# Fitting a minibinder to mouse fibroblast growth factor 6

How does a helical protein grip a surface where lysines and arginines lie near aromatic and aliphatic side chains? Charged groups give up favorable contacts with water when they pair, while nonpolar groups need a close fit. This site on mouse fibroblast growth factor 6 poses both problems for a 91-residue minibinder.

Target: SPAGARANGTLLDSRGWGTLLSRSRAGLAGEISGVNWESGYLVGIKRQRRLYCNVGIGFHLQVPPDGRISGTHEENPYSLLEISTVERGVVSLFGVKSALFIAMNSKGRLYTTPSFHDECKFRETLLPNNYNAYESDLYRGTYIALSKYGRVKRGSKVSPIMTVTHFLPRI

Starting binder: MSNQERYDELNEQFEDLRRVFNRIDRMLTRVDDAQIAVERIEDAVDPGEGRILRALARILRRLDRIENRIEGDMDNVHEVMMYLLDQMAQL

Predicted structure:
């Protein structure tokens, strides 16, 4: 192995994202020009999670094969999402079983698409209650949300202060 | 009436309301689909066709009002369902 290889802190533990090293050149596709180098190191990280919204009887966001996004009370295969960091603070949400990305259009409506594009980008923000909000990267001010009945709420009719926009990533 | 008979009667009412709730949910889905269809038409209209765009905007406002009323009906049915569950729990 190359001389000078350094121990790499795990990027997945509570301390890993700010440390390492080294930032192996293989782990860093291209150079992040002049800015927060550590946030660029996180690009491409993938996690499989279910997104829990604590409204109504409690729902996990699901992406069924018909593309009609909704909340489900029971865990099922369509609630498992691959969350990938695509830019600093920006993720994509991909239904693992259905093979569909979650997207938001300019009207604040969620839809699904098999191909990644800019409407599939969401800003992931950690809230004070340790839940995340997912805001459209293109259409700021619009958020992923579920009603207390498990229906998707129009992203333009909600705000991050409302618990309908709060999602807890769970394994 | 015995507690079991009263429970059974309340449960029957609850199940009837659950079927109504599900029908209301399907109506909301149809309203969503109609809104999406109108929005697709709106997106296809030339920006200079102001008269058509204003008519489409009026249709969308009507659909929004219908959606709000149906959501209110959904909330009302839900509240009665919760009341029935509470009454059943006291037996």
């Amino acid at each position: 192995s190359p001389a000078g290889a350094r121990a790499n802190g795990t990027l997945l533990d509570s301390r890993g994202w700010g440390t390492l090293l080294s930032r192996s050149r293989a782990g860093l596709a291209g150079e992040i020009s002049g800015v927060n180098w550590e946030s660029g190191y996180l690009v491409g990280i993938k996690r499989q999670r279910r997104l829990y919204c604590n409204v109504g009887i409690g729902f996990h966001l699901q992406v069924p094969p018909d593309g009609r996004i909704s909340g489900t009370h029971e865990e099922n295969p369509y609630s498992l999402l691959e969350i990938s960091t695509v830019e600093r603070g920006v993720v994509s949400l991909f239904g693992v079983k259905s093979a569909l990305f979650i997207a938001m259009n300019s009207k604040g409506r969620l839809y699904t698409t098999p191909s990644f594009h800019d409407e599939c980008k969401f800003r992931e923000t950690l809230l004070p209650n340790n839940y995340n909000a997912y805001e459209s990267d293109l259409y700021r001010g619009t958020y992923i949300a579920l009603s207390k009945y498990g229906r998707v709420k129009r992203g333009s009719k909600v705000s991050p202060i409302m618990t309908v926009t709060h999602f807890l990533p769970r394994i | 009436m015995s507690n079991q008979e009263r429970y059974d009667e309340l449960n029957e009412q609850f199940e009837d309301l659950r079927r109504v709730f599900n029908r209301i949910d399907r109506m909301l889905t149809r309203v969503d689909d109609a809104q999406i269809a109108v929005e697709r038409i709106e997106d296809a209209v030339d920006p200079g066709e102001g008269r058509i765009l204003r008519a489409l905007a009026r249709i969308l406002r009507r659909l929004d009002r219908i959606e709000n009323r149906i959501e209110g009906d959904m909330d009302n049915v839900h509240e009665v369902m919760m009341y029935l569950l509470d009454q059943m729990a006291q037996l």

All structures and binding outcomes here are computed, not measured. Initially, binder helix 1 meets target Arg68, Lys107, Arg109, Tyr149 and Arg151, while helix 2 meets target Tyr149 and Lys157. Each trial mutates the incumbent, the best binder so far.

## Trial 1: D32E, E39D, E42Q

Do these helix 1 mutations reduce affinity?

Prediction: No, they leave it about as is, and the incumbent stays. Binder Glu32 keeps the salt bridge to target Arg151, and the shorter Asp39 pairs with target Lys107 as well as Arg109. Binder Gln42 replaces a salt bridge to Lys107 with a hydrogen bond. The same partners remain engaged, which may explain the tie.

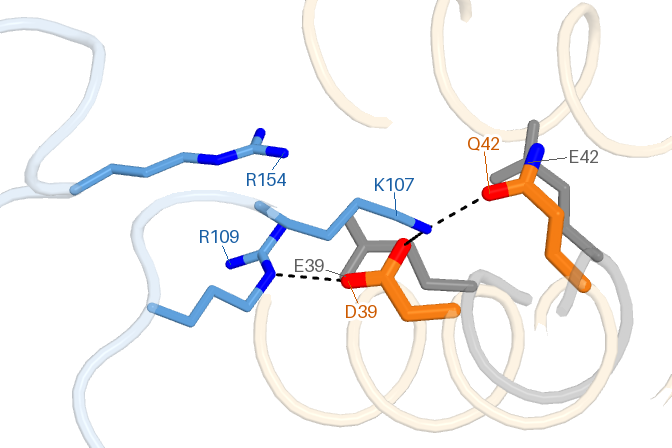
E39D and E42Q, with old side chains gray and new ones orange, beside target Lys107, Arg109 and Arg154 in blue. The close-ups each come from a single predicted structure, whose polar contacts are dashed; the text follows the consensus of the predictions, so the two can differ.

## Trial 2: Q35W, E39Y, D43W

What happens to binding with these three aromatics on helix 1?

Prediction: It probably deteriorates. Binder Trp35 and Tyr39 lie against target Lys107, but their predecessors' hydrogen bond and salt bridge to target Arg109 disappear. Binder Trp43 loses the pairing with Lys107. Bulk seems a poor substitute for polar partners here.

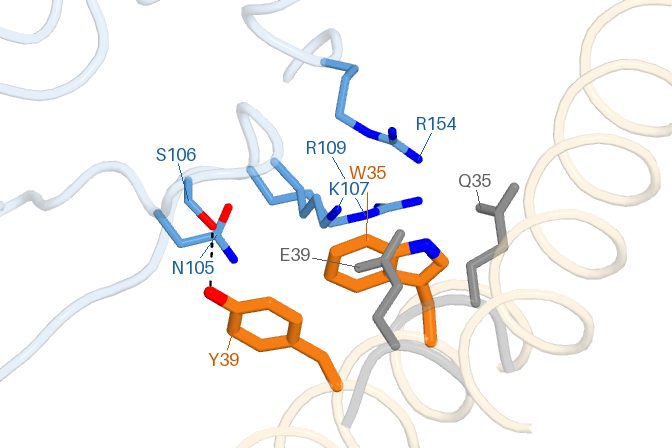
E39Y and Q35W near target Asn105, Ser106, Lys107 and Arg109.

## Trial 3: D16E, D32E

Does this variant bind more tightly than the incumbent?

Prediction: Yes, more tightly, and both mutations carry forward. On binder helix 1, position 16 still has no lasting contact, and position 32 still pairs with target Arg151. The binder shifts, but the contacts do not explain the gain.

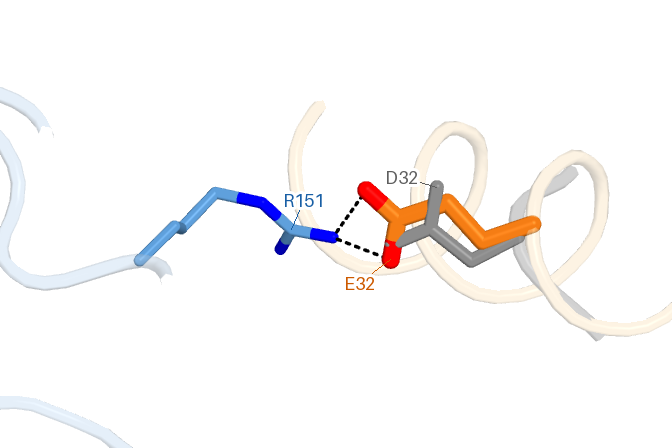
D32E beside target Arg151.

## Trial 4: T29W, D43Q, M74G

Do these mutations make a weaker binder?

Prediction: Yes, far weaker. Binder Trp29 rests against target Arg68 and Arg151 but lacks threonine's hydrogen bond, and Gln43 loses the salt bridge to target Lys107. On helix 2, Gly74 gives up nearly all of methionine's packing against target Tyr149 and Arg151. Glycine may also destabilize the helix, though no single mutation can be blamed.

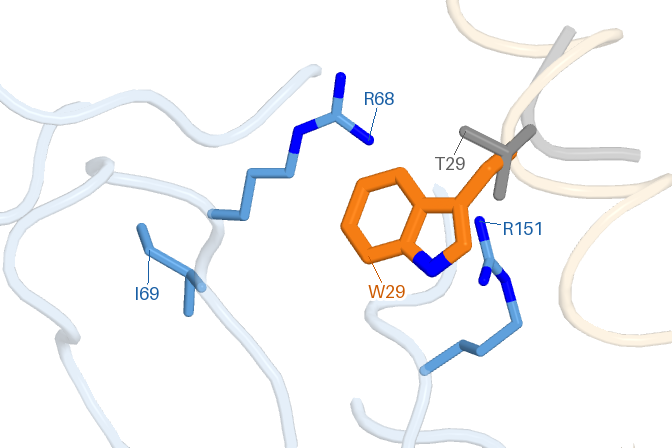
T29W near target Arg68, Ile69 and Arg151.

## Trial 5: H78L

Is H78L an upgrade for binding?

Prediction: No, it is a downgrade. On binder helix 2, leucine contacts target Tyr149 as histidine does, but the binder moves. New polar contacts elsewhere fail to compensate, so this position may prefer a polar side chain.

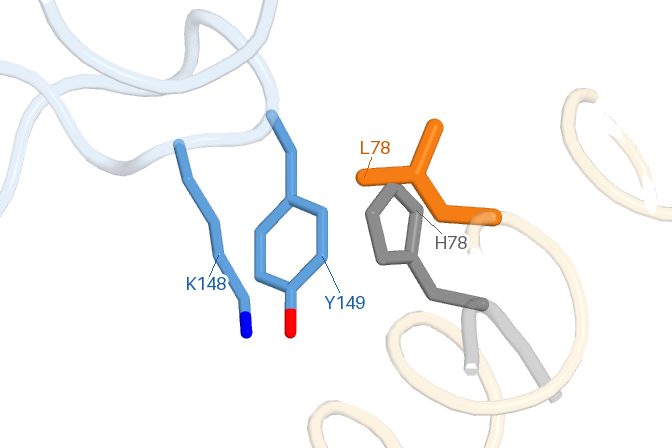
H78L beside target Lys148 and Tyr149.

## Trial 6: Q35D

Does Q35D, on helix 1, reduce affinity?

Prediction: Yes, it reduces it. A hydrogen bond to target Arg109 becomes salt bridges to target Arg109 and Arg154. However, binder Asp43 and Glu67 lose their bridges to target Lys107 and Lys157. The short acid may pair locally at the expense of the wider fit.

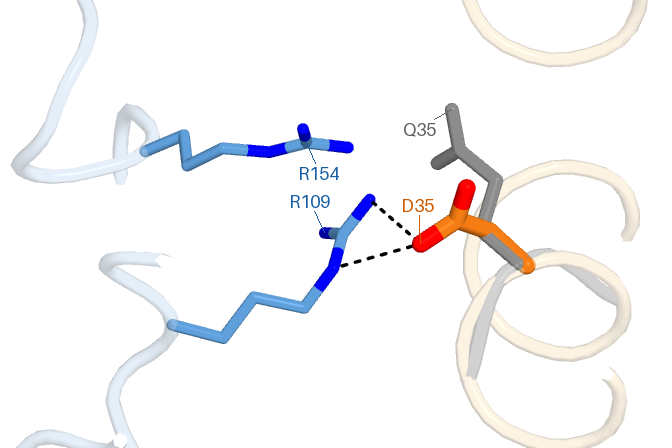
Q35D near target Arg109 and Arg154, with the old binder overlaid on the new pose.

## Trial 7: E42M

What happens to binding when helix 1 carries E42M?

Prediction: It probably stays level, so the incumbent remains. Methionine drops the salt bridge to target Lys107, while binder Phe14 and Arg18 shift against target Thr10. That bridge appears dispensable.

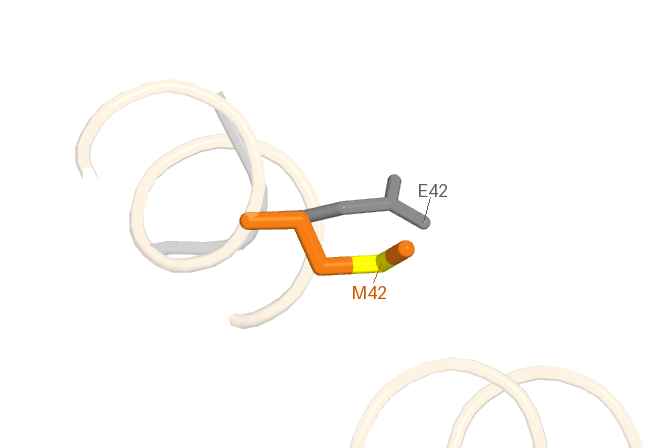
E42M, with the old binder overlaid on the new pose and no target residue close enough to draw.

## Trial 8: I36E, E67D

Does this variant bind more tightly than the incumbent?

Prediction: No, about as tightly, and it is set aside. Binder Glu36 lies against target Arg109 as isoleucine does, without forming a salt bridge. On helix 2, the shorter Asp67 loses its bridge to target Lys157. New contacts near the target's N-terminus may offset that loss.

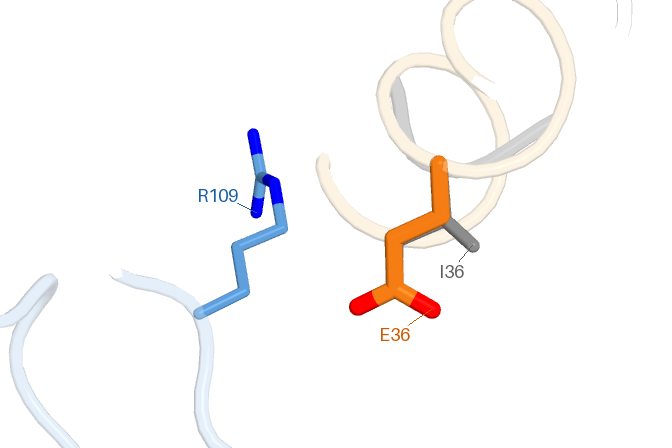
I36E beside target Arg109, with the old binder overlaid on the new pose.

## Trial 9: D8E

Does D8E weaken the binder?

Prediction: No, binding is essentially unchanged, and Asp8 stays. Neither acid engages the target steadily from this early helix 1 position. Binder Asp33 and Asp43 lose their salt bridges as the pose shifts, apparently at little cost.

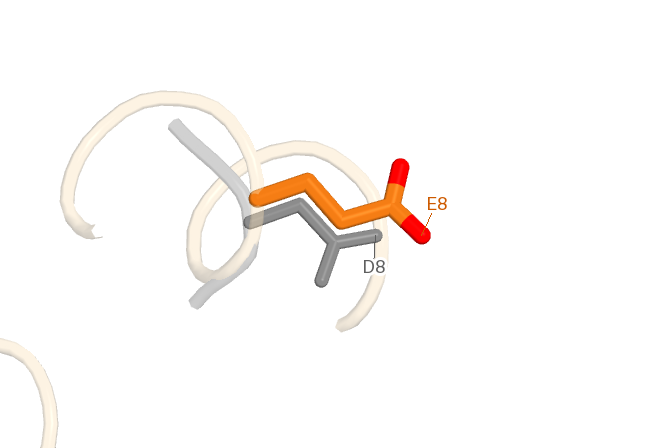
D8E, with no target residue close enough to draw.

## Trial 10: N68D, Y83F

Is this helix 2 pair an upgrade?

Prediction: No, it is a sideways move and is not kept. Binder Asp68 forms a salt bridge with target Lys157, which asparagine only grazes, while neither ring at binder position 83 makes lasting contact. An extra charge pair need not bring a net gain.

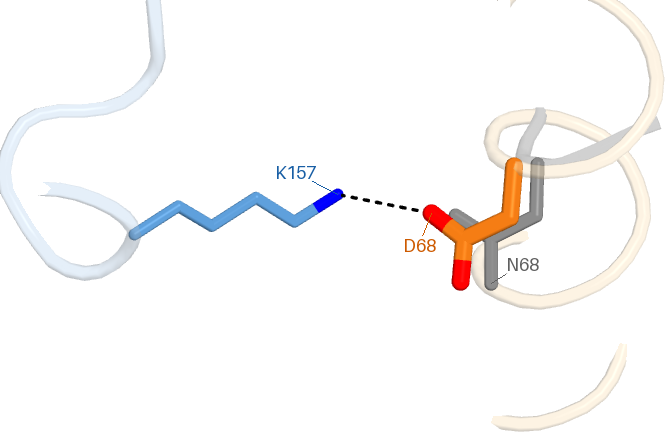
N68D beside target Lys157.

## Trial 11: E42Q

Does E42Q alone reduce affinity?

Prediction: No, it raises it slightly, giving a new incumbent. Binder Gln42 only brushes target Lys107, where glutamate forms a salt bridge. As with methionine, the charge seems unnecessary, but the contacts leave the small gain unexplained.

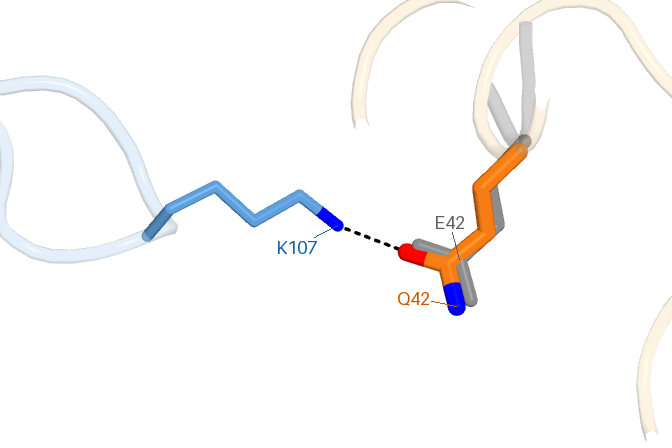
E42Q beside target Lys107.

## Trial 12: N22E, N68D, H78S

What happens to binding with these three mutations?

Prediction: It probably improves, and all three carry forward. On helix 1, Glu22 gains contact with target Leu11. On helix 2, Asp68 pairs with target Lys157, while Ser78 adds a hydrogen bond to target Tyr149 and touches target Trp17. Binder Phe14 and Phe21 also settle against Trp17. Covering this nonpolar patch plausibly helps, though the credit belongs to the set.

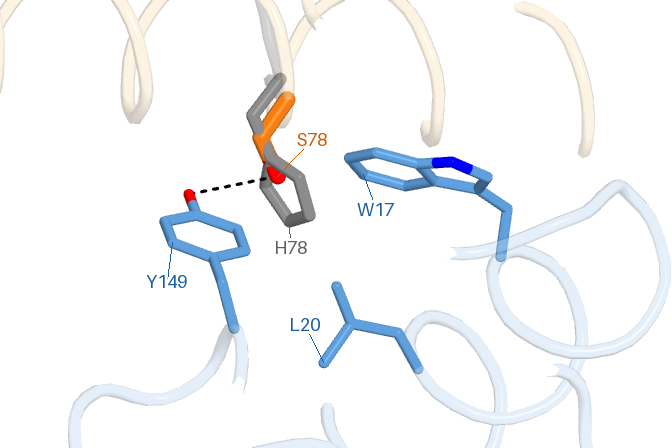
H78S near target Trp17, Leu20 and Tyr149, with the old binder overlaid on the new pose.

## Trial 13: D25I, Q42E

Does this helix 1 variant bind more tightly than the incumbent?

Prediction: No, less tightly. Binder Ile25 touches target Thr10 but cannot keep aspartate's salt bridge to target Arg151, which also loses its hydrogen bond with binder Thr29. Binder Glu42 regains its bridge to target Lys107, reversing a slightly favorable mutation. Both changes may contribute.

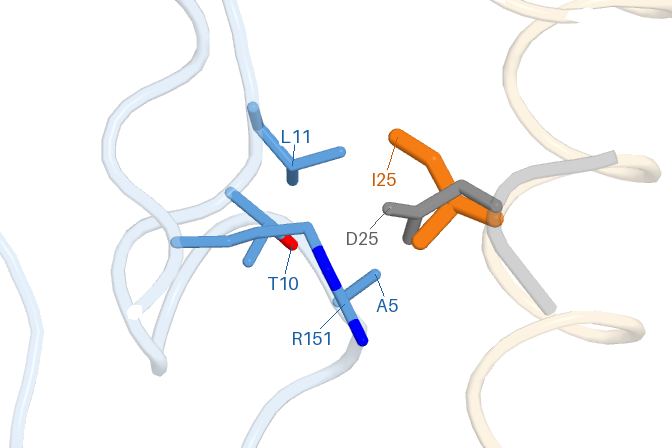
D25I near target Thr10, Leu11 and Arg151.

## Trial 14: E67H

Does E67H make a weaker binder?

Prediction: Yes, weaker. On binder helix 2, Glu67 bridges target Arg154 and Lys157, whereas histidine holds neither. The binder shifts and loses packing against target Leu11 and Trp17. Since aspartate is tolerated in trial 8, negative charge may matter more here than length.

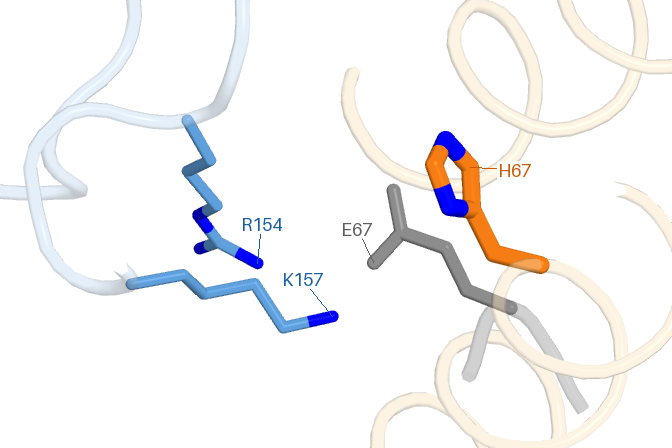
E67H beside target Arg154 and Lys157.

## Trial 15: E39D, D43K, D64Y

Is this combination an upgrade?

Prediction: No, it is a large downgrade. Binder positions 39, 43 and 64 lose salt bridges to target Arg109, Lys107 and Arg154, respectively. Asp39 instead hydrogen-bonds to target Asn105, and Tyr64 leans on Arg154. Binder Lys43 finds no steady partner and may be repelled by the basic surface.

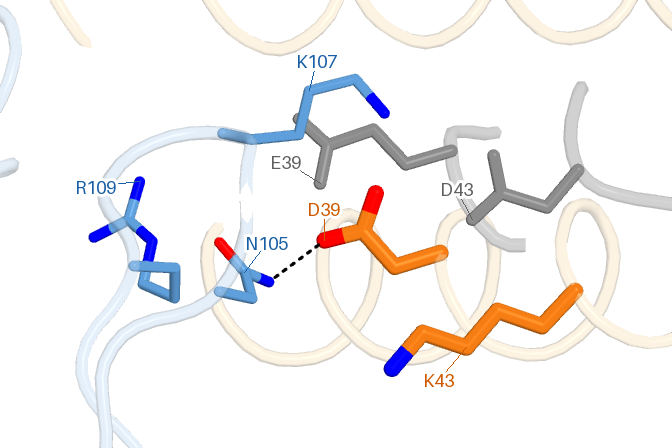
E39D and D43K near target Asn105, Lys107 and Arg109.

## Trial 16: M82E

Does M82E reduce affinity?

Prediction: Yes, it reduces it. On binder helix 2, Met82 nestles against target Leu20 and Leu21. Glutamate loses these contacts, and binder Phe14 and Phe21 leave target Trp17. A carboxylate is probably too costly to strip of water beside these leucines.

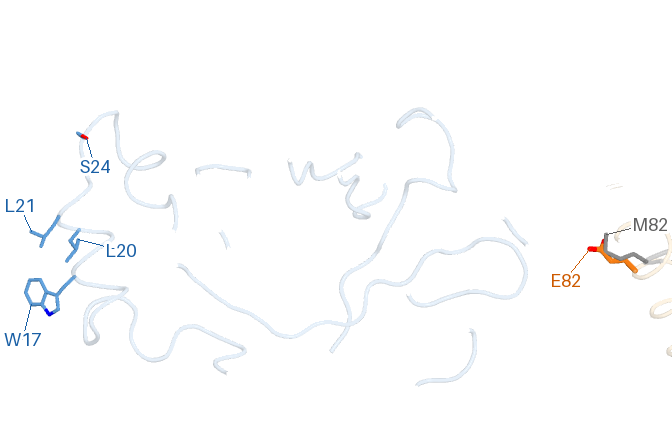
M82E near target Trp17, Leu20, Leu21 and Ser24.

## The resulting design: D16E, N22E, D32E, E42Q, N68D, H78S

The best design comes from trial 12 and is predicted to bind far better than the start.

Final binder: MSNQERYDELNEQFEELRRVFERIDRMLTRVEDAQIAVERIQDAVDPGEGRILRALARILRRLDRIEDRIEGDMDNVSEVMMYLLDQMAQL

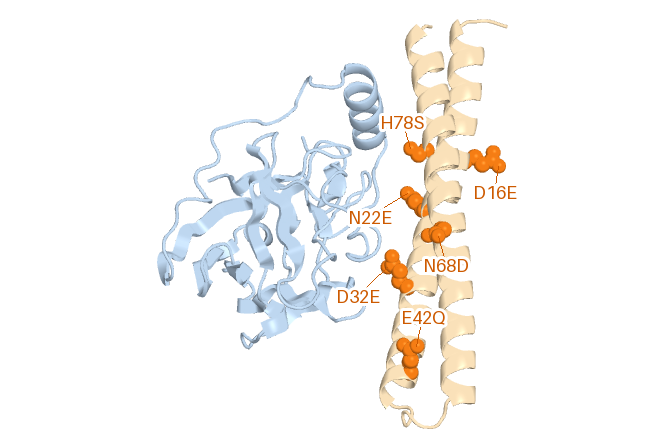
The final complex, with the target pale blue, the binder pale orange and side chains that differ from the start as orange spheres.

## What this target wants

The predictions favor acids facing the target's basic residues. Binder Asp25 and Glu32 pair with target Arg151, supported by a hydrogen bond from binder Thr29. Binder Glu39 and Asp43 meet target Arg109 and Lys107, and acids at binder positions 64, 67, 68 and 71 line up with target Arg154 and Lys157. Neutral glutamine is preferred over aspartate at binder position 35, and slightly over glutamate at 42.

They also favor nonpolar cover for target Leu11, Trp17, Leu20, Leu21 and Tyr149, supplied by binder Phe14, Phe21, Met74, Met81, Met82 and Leu85, with the small, polar Ser78 alongside.

In the binder, they disfavor histidine at 67, leucine at 78 and glutamate at 82. Combined mutations also argue, less specifically, against glycine at 74 and against replacing interface acids with bulky nonpolar or positive side chains.